Client: The target is a cytochrome oxidase subunit II copper A binding domain-containing protein from Acidobacteriota.

Target sequence: MLQRLAATCWAGLAVQPAPEPAGRRSFTITARKYAFEPEVIDVRRNDVVRLTITSADIAHSFTVDAYRIQKRIPPGGSVTFEFRADEVGRFPFYCSMRADEGCQEMQGELIVR

Starting nanobody: EVQLVESGGGLVQPGRSLTLSCAASGFTVSSYYMGWYRQAPGKQRELVAAIEGGSIYYADSVKGRFTISRDNAKNSIYLQMNSLRPEDTALYYCAAEPIEIDDGADYWGQGTQVTVSS

Structure prediction before any mutation:
Amino acid sequence: MLQRLAATCWAGLAVQPAPEPAGRRSFTITARKYAFEPEVIDVRRNDVVRLTITSADIAHSFTVDAYRIQKRIPPGGSVTFEFRADEVGRFPFYCSMRADEGCQEMQGELIVR
Amino acid sequence: EVQLVESGGGLVQPGRSLTLSCAASGFTVSSYYMGWYRQAPGKQRELVAAIEGGSIYYADSVKGRFTISRDNAKNSIYLQMNSLRPEDTALYYCAAEPIEIDDGADYWGQGTQVTVSS
Repeated sequence: MLQRLAATCWAGLAVQPAPEPAGRRSFTITARKYAFEPEVIDVRRNDVVRLTITSADIAHSFTVDAYRIQKRIPPGGSVTFEFRADEVGRFPFYCSMRADEGCQEMQGELIVR
Repeated sequence: EVQLVESGGGLVQPGRSLTLSCAASGFTVSSYYMGWYRQAPGKQRELVAAIEGGSIYYADSVKGRFTISRDNAKNSIYLQMNSLRPEDTALYYCAAEPIEIDDGADYWGQGTQVTVSS
């Protein structure tokens, strides 16, 4: 490995990269009646995860109890936030709105390895 | 005490218009997901229109005919129903759900009947 400012295959100066702390992952989840797409988010421990949750129709919510995430997505809108995946495991995410029973059947899984 | 009071229902001929009103007390309508639902006999309740902040939803069956609006000064929402059809006949409910999910409670009015018949 040569010394480079960044470890890149196509350009740049050769500089040894500093140890990277944690990876960065970005996902877009679409909520529509009555499912999340994708239903699975798979990340590594200590990744900084950037999620964008978009509603294709009615208002939805996105809840991950273990990470104390509670986000409201307005009708036809979106929300973007980051969290650090610091706890290893499999954690459900779900919609918890009460006025629409189908929302409460919407589930997915955050996997942190 | 939280209350939602609907008004404006009635019997109208097809092609005519009605305006439904929902006056809220005990909370601020701008802080809630506000919606109009309807239920015809023997059918499931369906969301017709909803408003949250600046975002609006309409069911496909009413797009272009119905308009939801909010008047923060009167703490009210409205449903302008134009070009009414017999299939719009239903009991129409105003409903509110807090934007803050932790508070959890949803609220419903008593409903106002809309009947579209020649």

Consultant: All structures and binding effects here are computed, and would need experiments to confirm them.

Client: Binder S55 touches target P75 and hydrogen-bonds to its backbone, binder E100 has no steady contact, and binder D106 rests against target R98. Is S55Y+E100D+D106P a good or bad idea?

Consultant: Good: predicted affinity rises sharply, making this variant the reference. Y55 spreads over target P74, P75 and G77, P106 meets target R98 and A99, and D100 stays unengaged. Broader coverage of both target loops probably helps, though no change is isolated.

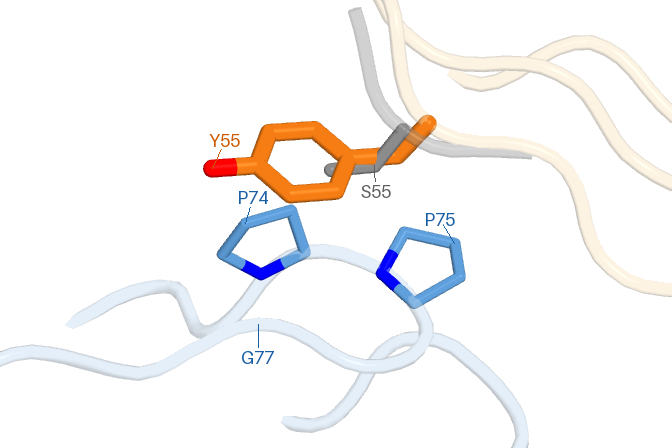
S55Y beside target P74, P75 and G77, with the old side chain gray, the new orange and the target blue. Here and below, any dashes link polar atoms that lie close in one sampled model; the discussion ignores those that don't recur across predictions.

Client: Binder I101 touches target Q70, and P106 touches target R98 and A99. Does I101N+P106Y improve the binder?

Consultant: It appears not; predicted binding worsens greatly, with no reliable pose. Losing a hydrophobic side chain and proline's rigidity may unsettle CDR3.

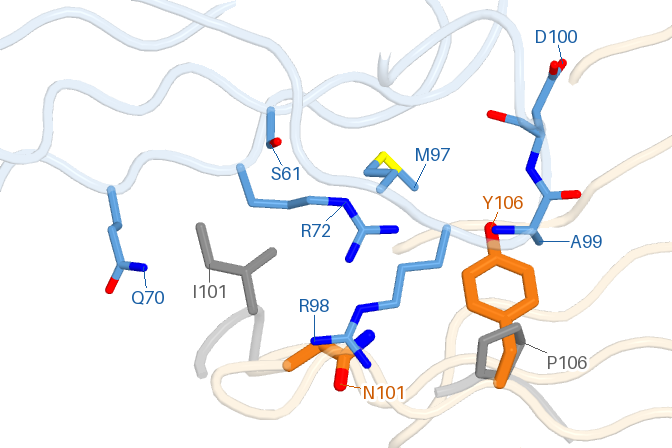
P106Y and I101N on the reference pose, with target Q70, R98 and A99.

Client: Binder E52 salt-bridges target R72 and touches P74 and P75, while binder P98 and I99 bond to R72 through their backbones. After E52M+P98S+I99L, does binding go down?

Consultant: No, it is predicted to stay about level, so the reference stands. The pose shifts: M52 touches only target P75, S98 keeps the backbone bond, and L99 meets target A59, R72 and P74. New hydrogen bonds from binder Y55 and I101 may offset the lost salt bridge.

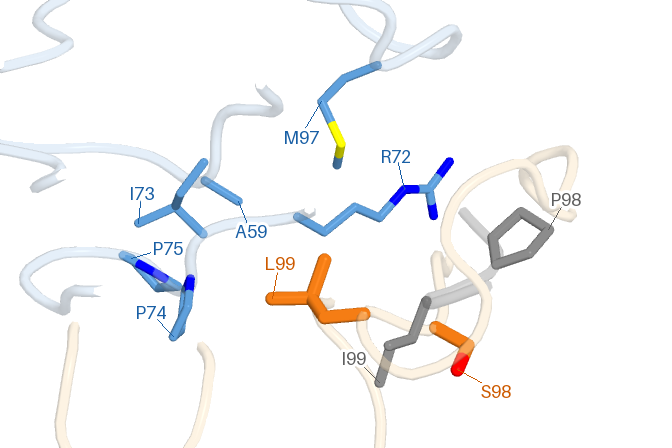
I99L and P98S near target A59, R72 and P74.

Client: Binder E52 pairs with target R72, Y55 covers the target's P74 loop, and D102 grazes target Q70. Does E52Y+Y55W+D102T weaken binding?

Consultant: Yes, severely in the prediction, and no dependable pose emerges. Two enlarged side chains may crowd that loop while the salt bridge disappears.

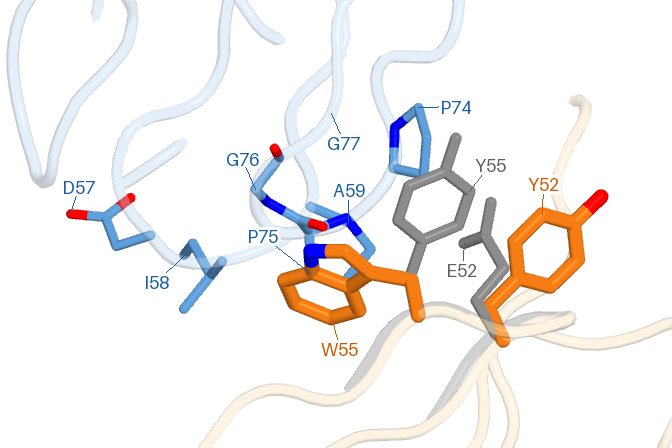
Y55W and E52Y on the reference pose, with target P74 through G77.

Client: Binder E97 lies along target M97, R98 and A99, bonding to the last two's backbone. Y55 covers the target's prolines, and I99's backbone bonds to target R72. Is Y55T+E97I+I99A a good or bad idea?

Consultant: Bad; predicted binding plunges, leaving the pose uncertain. Isoleucine cannot replace glutamate's side-chain hydrogen bonds, and threonine offers less surface than tyrosine; either could contribute.

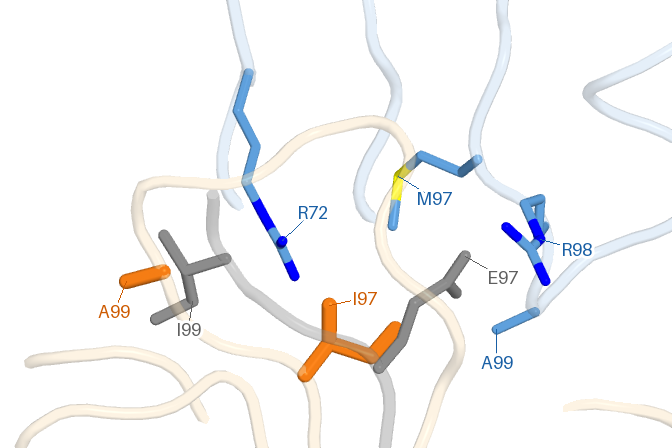
E97I and I99A with target R72, M97, R98 and A99.

Client: Binder Y57 hydrogen-bonds to target K33 and touches target D57, I58 and P75. P98's backbone bonds to target R72. Is Y57F+P98Q an improvement?

Consultant: Apparently not; modelled binding worsens. F57 keeps the packing but loses the K33 bond, and Q98 only brushes R72. Either lost bond could be responsible.

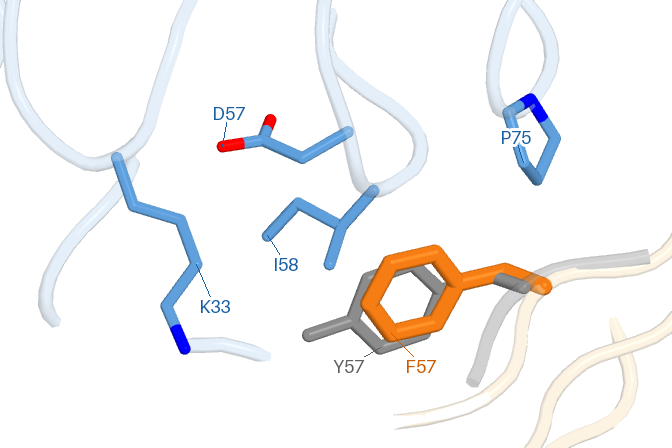
Y57F with target K33, D57, I58 and P75.

Client: In CDR2, I56 has no stable contact; in CDR3, I99's backbone bonds to target R72. Does binding fall after I56P+I99T?

Consultant: No, it is expected to hold roughly steady, and the reference stays. T99 rests against R72 instead. Fresh contacts, including binder Y57 with target K33, may balance losses around target P74.

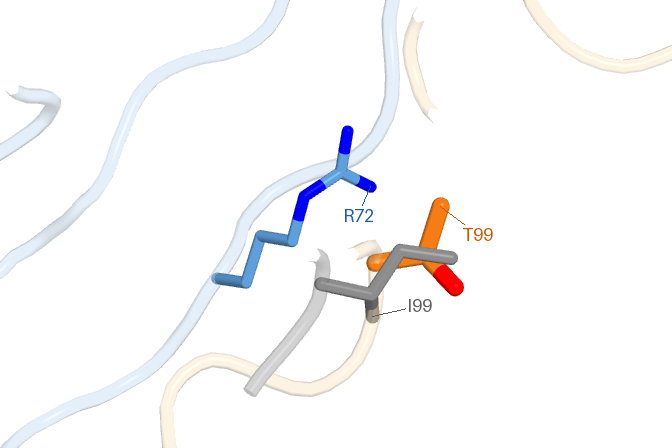
I99T beside target R72.

Client: Binder E52 holds target R72 by a salt bridge, and P98 by a backbone bond. Does E52I+P98Y weaken binding?

Consultant: Yes, the predicted loss is large, without a trustworthy pose. Removing the charge partner while adding bulk near R72 is a plausible cause.

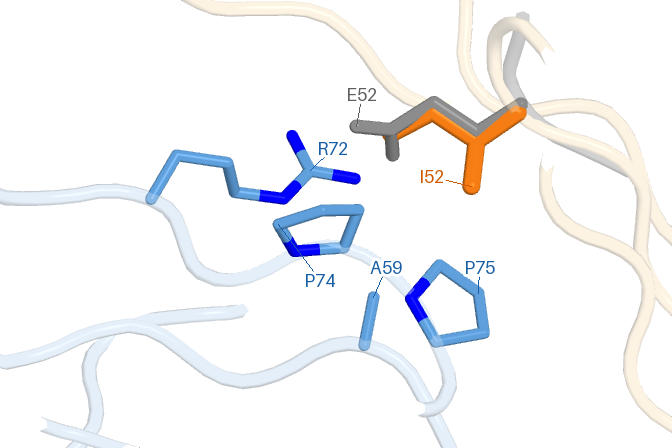
E52I on the reference pose, with target A59, R72, P74 and P75.

Client: Binder E52, P98 and I99 all bond to target R72. Is E52D+P98D+I99G a good or bad idea?

Consultant: Good; computed affinity climbs greatly, and this becomes the reference. D52 keeps the salt bridge, D98 keeps the backbone bond, and G99's backbone bonds to target Q70. Binder S31 and D100 gain hydrogen bonds with R72. Glycine's flexibility may let CDR3 settle along this target strand, and extra negative charge may suit the arginine, but the credit is shared.

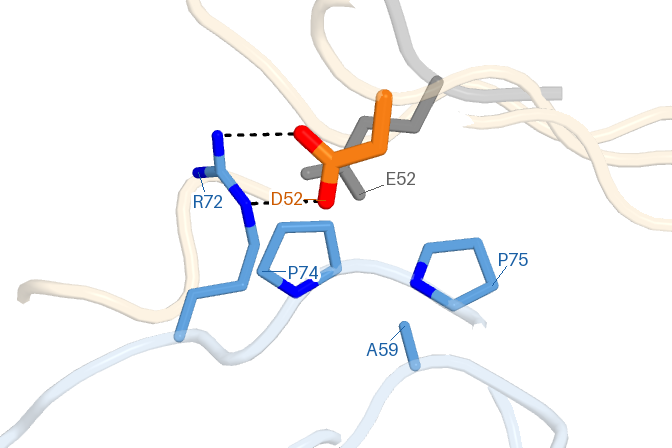
E52D with target A59, R72, P74 and P75.

Client: Binder E97 bonds to the backbone of target R98 and A99, and P106 leans on both. Does E97I+P106F improve things?

Consultant: It seems not; predicted binding is far weaker, with no settled pose. Both changes probably disturb the hold on the same target loop.

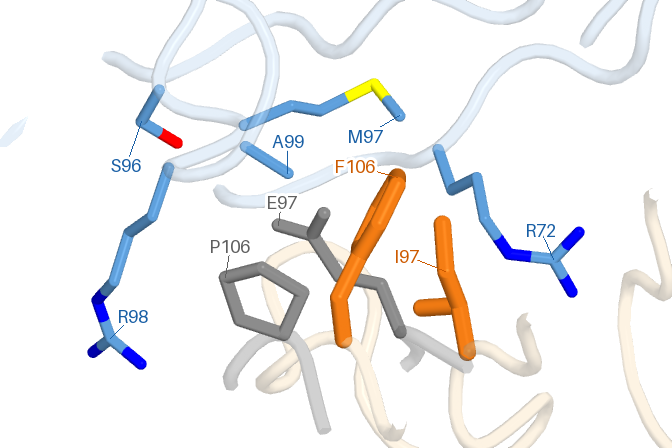
E97I and P106F with target M97, R98 and A99.

Client: Binder G99's backbone bonds to target Q70, and D102 salt-bridges target R98. After G99I+D102S, does binding go down?

Consultant: Yes, steeply, as modelled. I99 keeps the bond and touches target S61, R72 and M97, while S102 touches Q70. However, the salt bridge goes, as do the bonds from binder D98 and D100 to R72. Extra packing apparently cannot repay those losses.

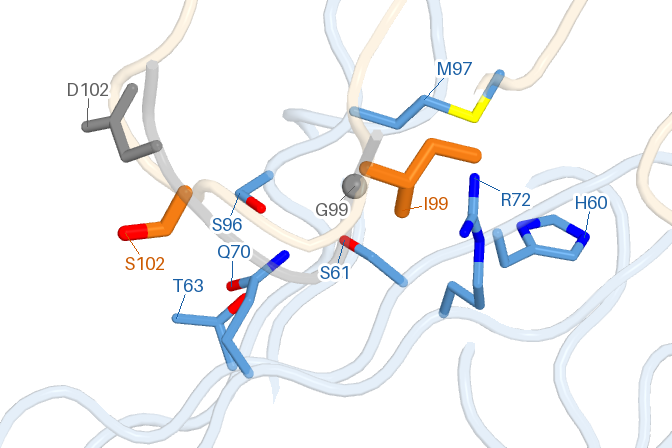
G99I and D102S with target S61, Q70, R72 and M97.

Client: Binder Y55 covers target P74 through G77. E97 bonds to the target backbone at R98 and A99, and binder D100 does so at R72. Does Y55S+E97I+D100E weaken binding?

Consultant: Yes, a large drop is predicted. S55 skims the target's prolines, I97 grazes target M97 and A99, and E100 has no lasting contact. Three parts of the interface seem to loosen together.

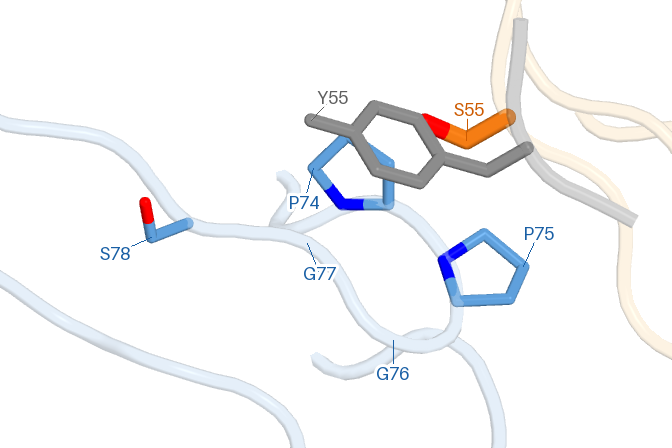
Y55S with target P74 through S78.

Client: Binder Y32 brushes target R72, and Y57 sits against target D57, I58 and P75. Is Y32S+Y57D a good or bad idea?

Consultant: Bad; expected binding falls sharply, and the pose is unresolved. Aspartate gives up the aromatic surface and may repel target D57, though Y32S could also matter.

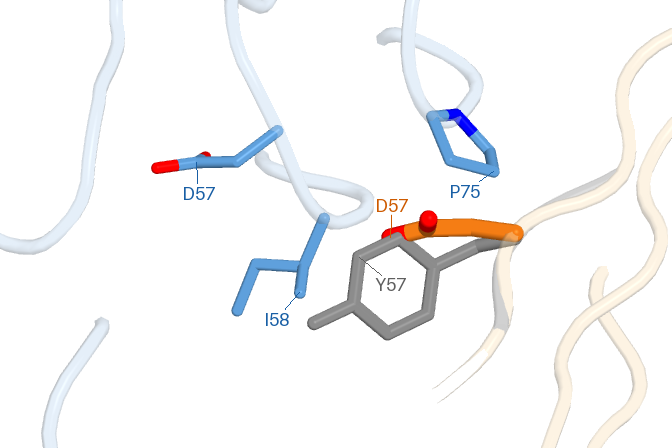
Y57D on the reference pose, with target D57, I58 and P75.

Client: Binder D98 and D100 hydrogen-bond with target R72, and P106 touches target R98 and A99. Is the binder improved by D98S+D100S+P106F?

Consultant: It appears not; computed binding is much worse. S98 keeps its backbone bond, but S100 only grazes target Q70, F106 retains just A99, and binder G99 loses its Q70 bond. CDR3 probably fits less snugly.

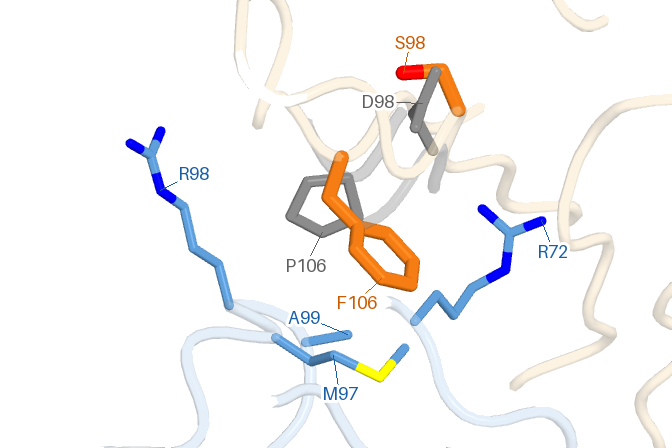
P106F and D98S with target R72, M97, R98 and A99.

Client: Binder D52 salt-bridges target R72 and touches the nearby prolines, while D98's backbone bonds to R72. Does binding drop after D52M+D98S?

Consultant: Yes, greatly in the prediction, with no credible pose. Methionine and serine were tolerated here alongside L99, so this CDR3 arrangement may depend more on acidic residues around R72.

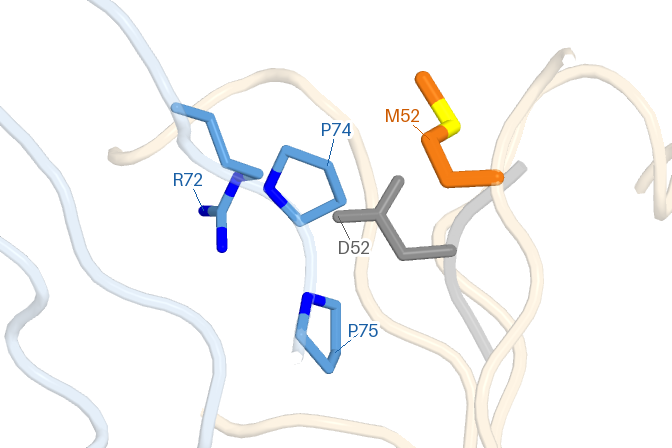
D52M with target R72, P74 and P75.

Client: In CDR1, Y33 touches target A59 and M97; in CDR3, G99 bonds to target Q70. Does Y33F+G99P weaken binding?

Consultant: Yes, modelled binding suffers badly, and no pose is convincing. Proline restricts the backbone and lacks an amide hydrogen, which could break the Q70 bond. The missing tyrosine hydroxyl may also count.

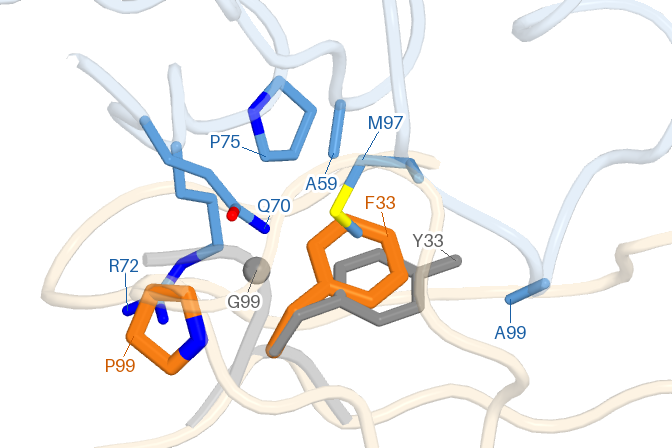
Y33F and G99P on the reference pose, with target A59, Q70 and M97.

Client: Binder I56 lacks a steady contact, and A105 just reaches target R98. Is I56T+A105S a good or bad idea?

Consultant: Good; predicted affinity rises, giving a new reference. T56 grazes target P75, S105's backbone bonds to R98, and framework W108 meets target A99, although binder I101 loses a bond to target Q70. A subtle repositioning of CDR3 may explain it, but neither change is isolated.

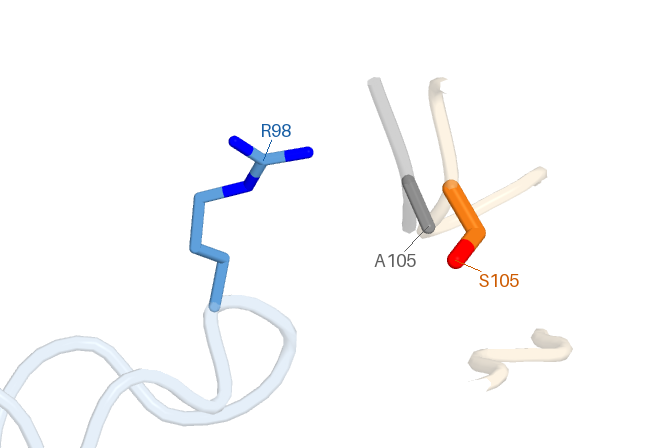
A105S beside target R98.

Client: Binder Y33 touches target A59, R72 and M97, and S105 bonds to target R98. Does Y33R+S105R improve the binder?

Consultant: Apparently not; predicted binding is far poorer, without a reliable pose. The new arginines would sit near target arginines, so repulsion and crowding are likely.

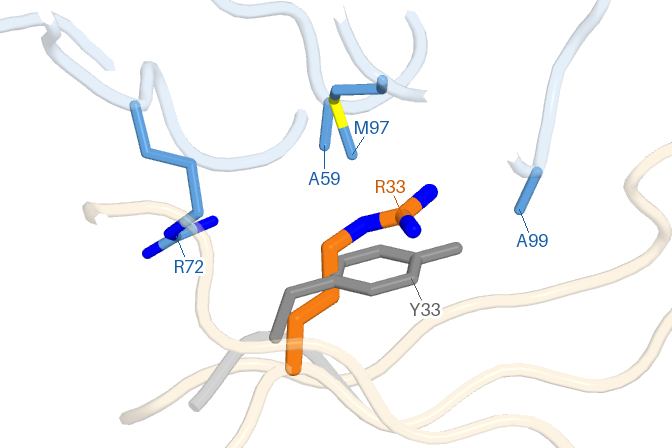
Y33R with target A59, R72, M97 and A99.

Client: Which design is best overall, and what does this target want?

Consultant: The best carries E52D+S55Y+I56T+P98D+I99G+E100D+A105S+D106P. It has a confidently modelled interface and is predicted to bind far better than the start.

Final sequence: EVQLVESGGGLVQPGRSLTLSCAASGFTVSSYYMGWYRQAPGKQRELVAAIDGGYTYYADSVKGRFTISRDNAKNSIYLQMNSLRPEDTALYYCAAEDGDIDDGSPYWGQGTQVTVSS

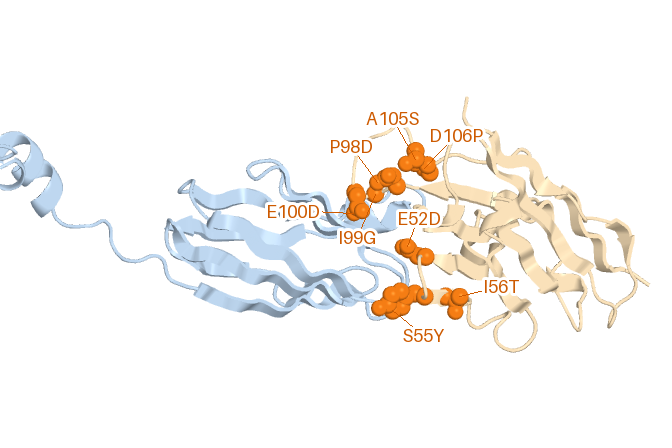
The final complex, with the target pale blue, the binder pale orange and changed side chains as orange spheres.

Consultant: The predictions favor acidic and backbone partners for the target strand carrying Q70 and R72: binder D52 for the salt bridge, D98 and D100 for hydrogen bonds, a small, flexible G99, and D102 reaching Q70.

They favor tyrosines at binder positions 33, 55 and 57, covering target A59 and M97, the P74 loop, and I58 respectively. The target's R98 loop suits binder E97 bonding to its backbone, with compact S105 and P106 alongside. Framework L47 and W108 add hydrophobic contact with target I58 and A99.

They disfavor variants that put arginines near the target's own, strip acids from around R72, shrink binder Y55 or Y57, or place isoleucine at binder position 97 or aromatics at 106. Since the changes always come in combinations, each single-position preference remains an inference.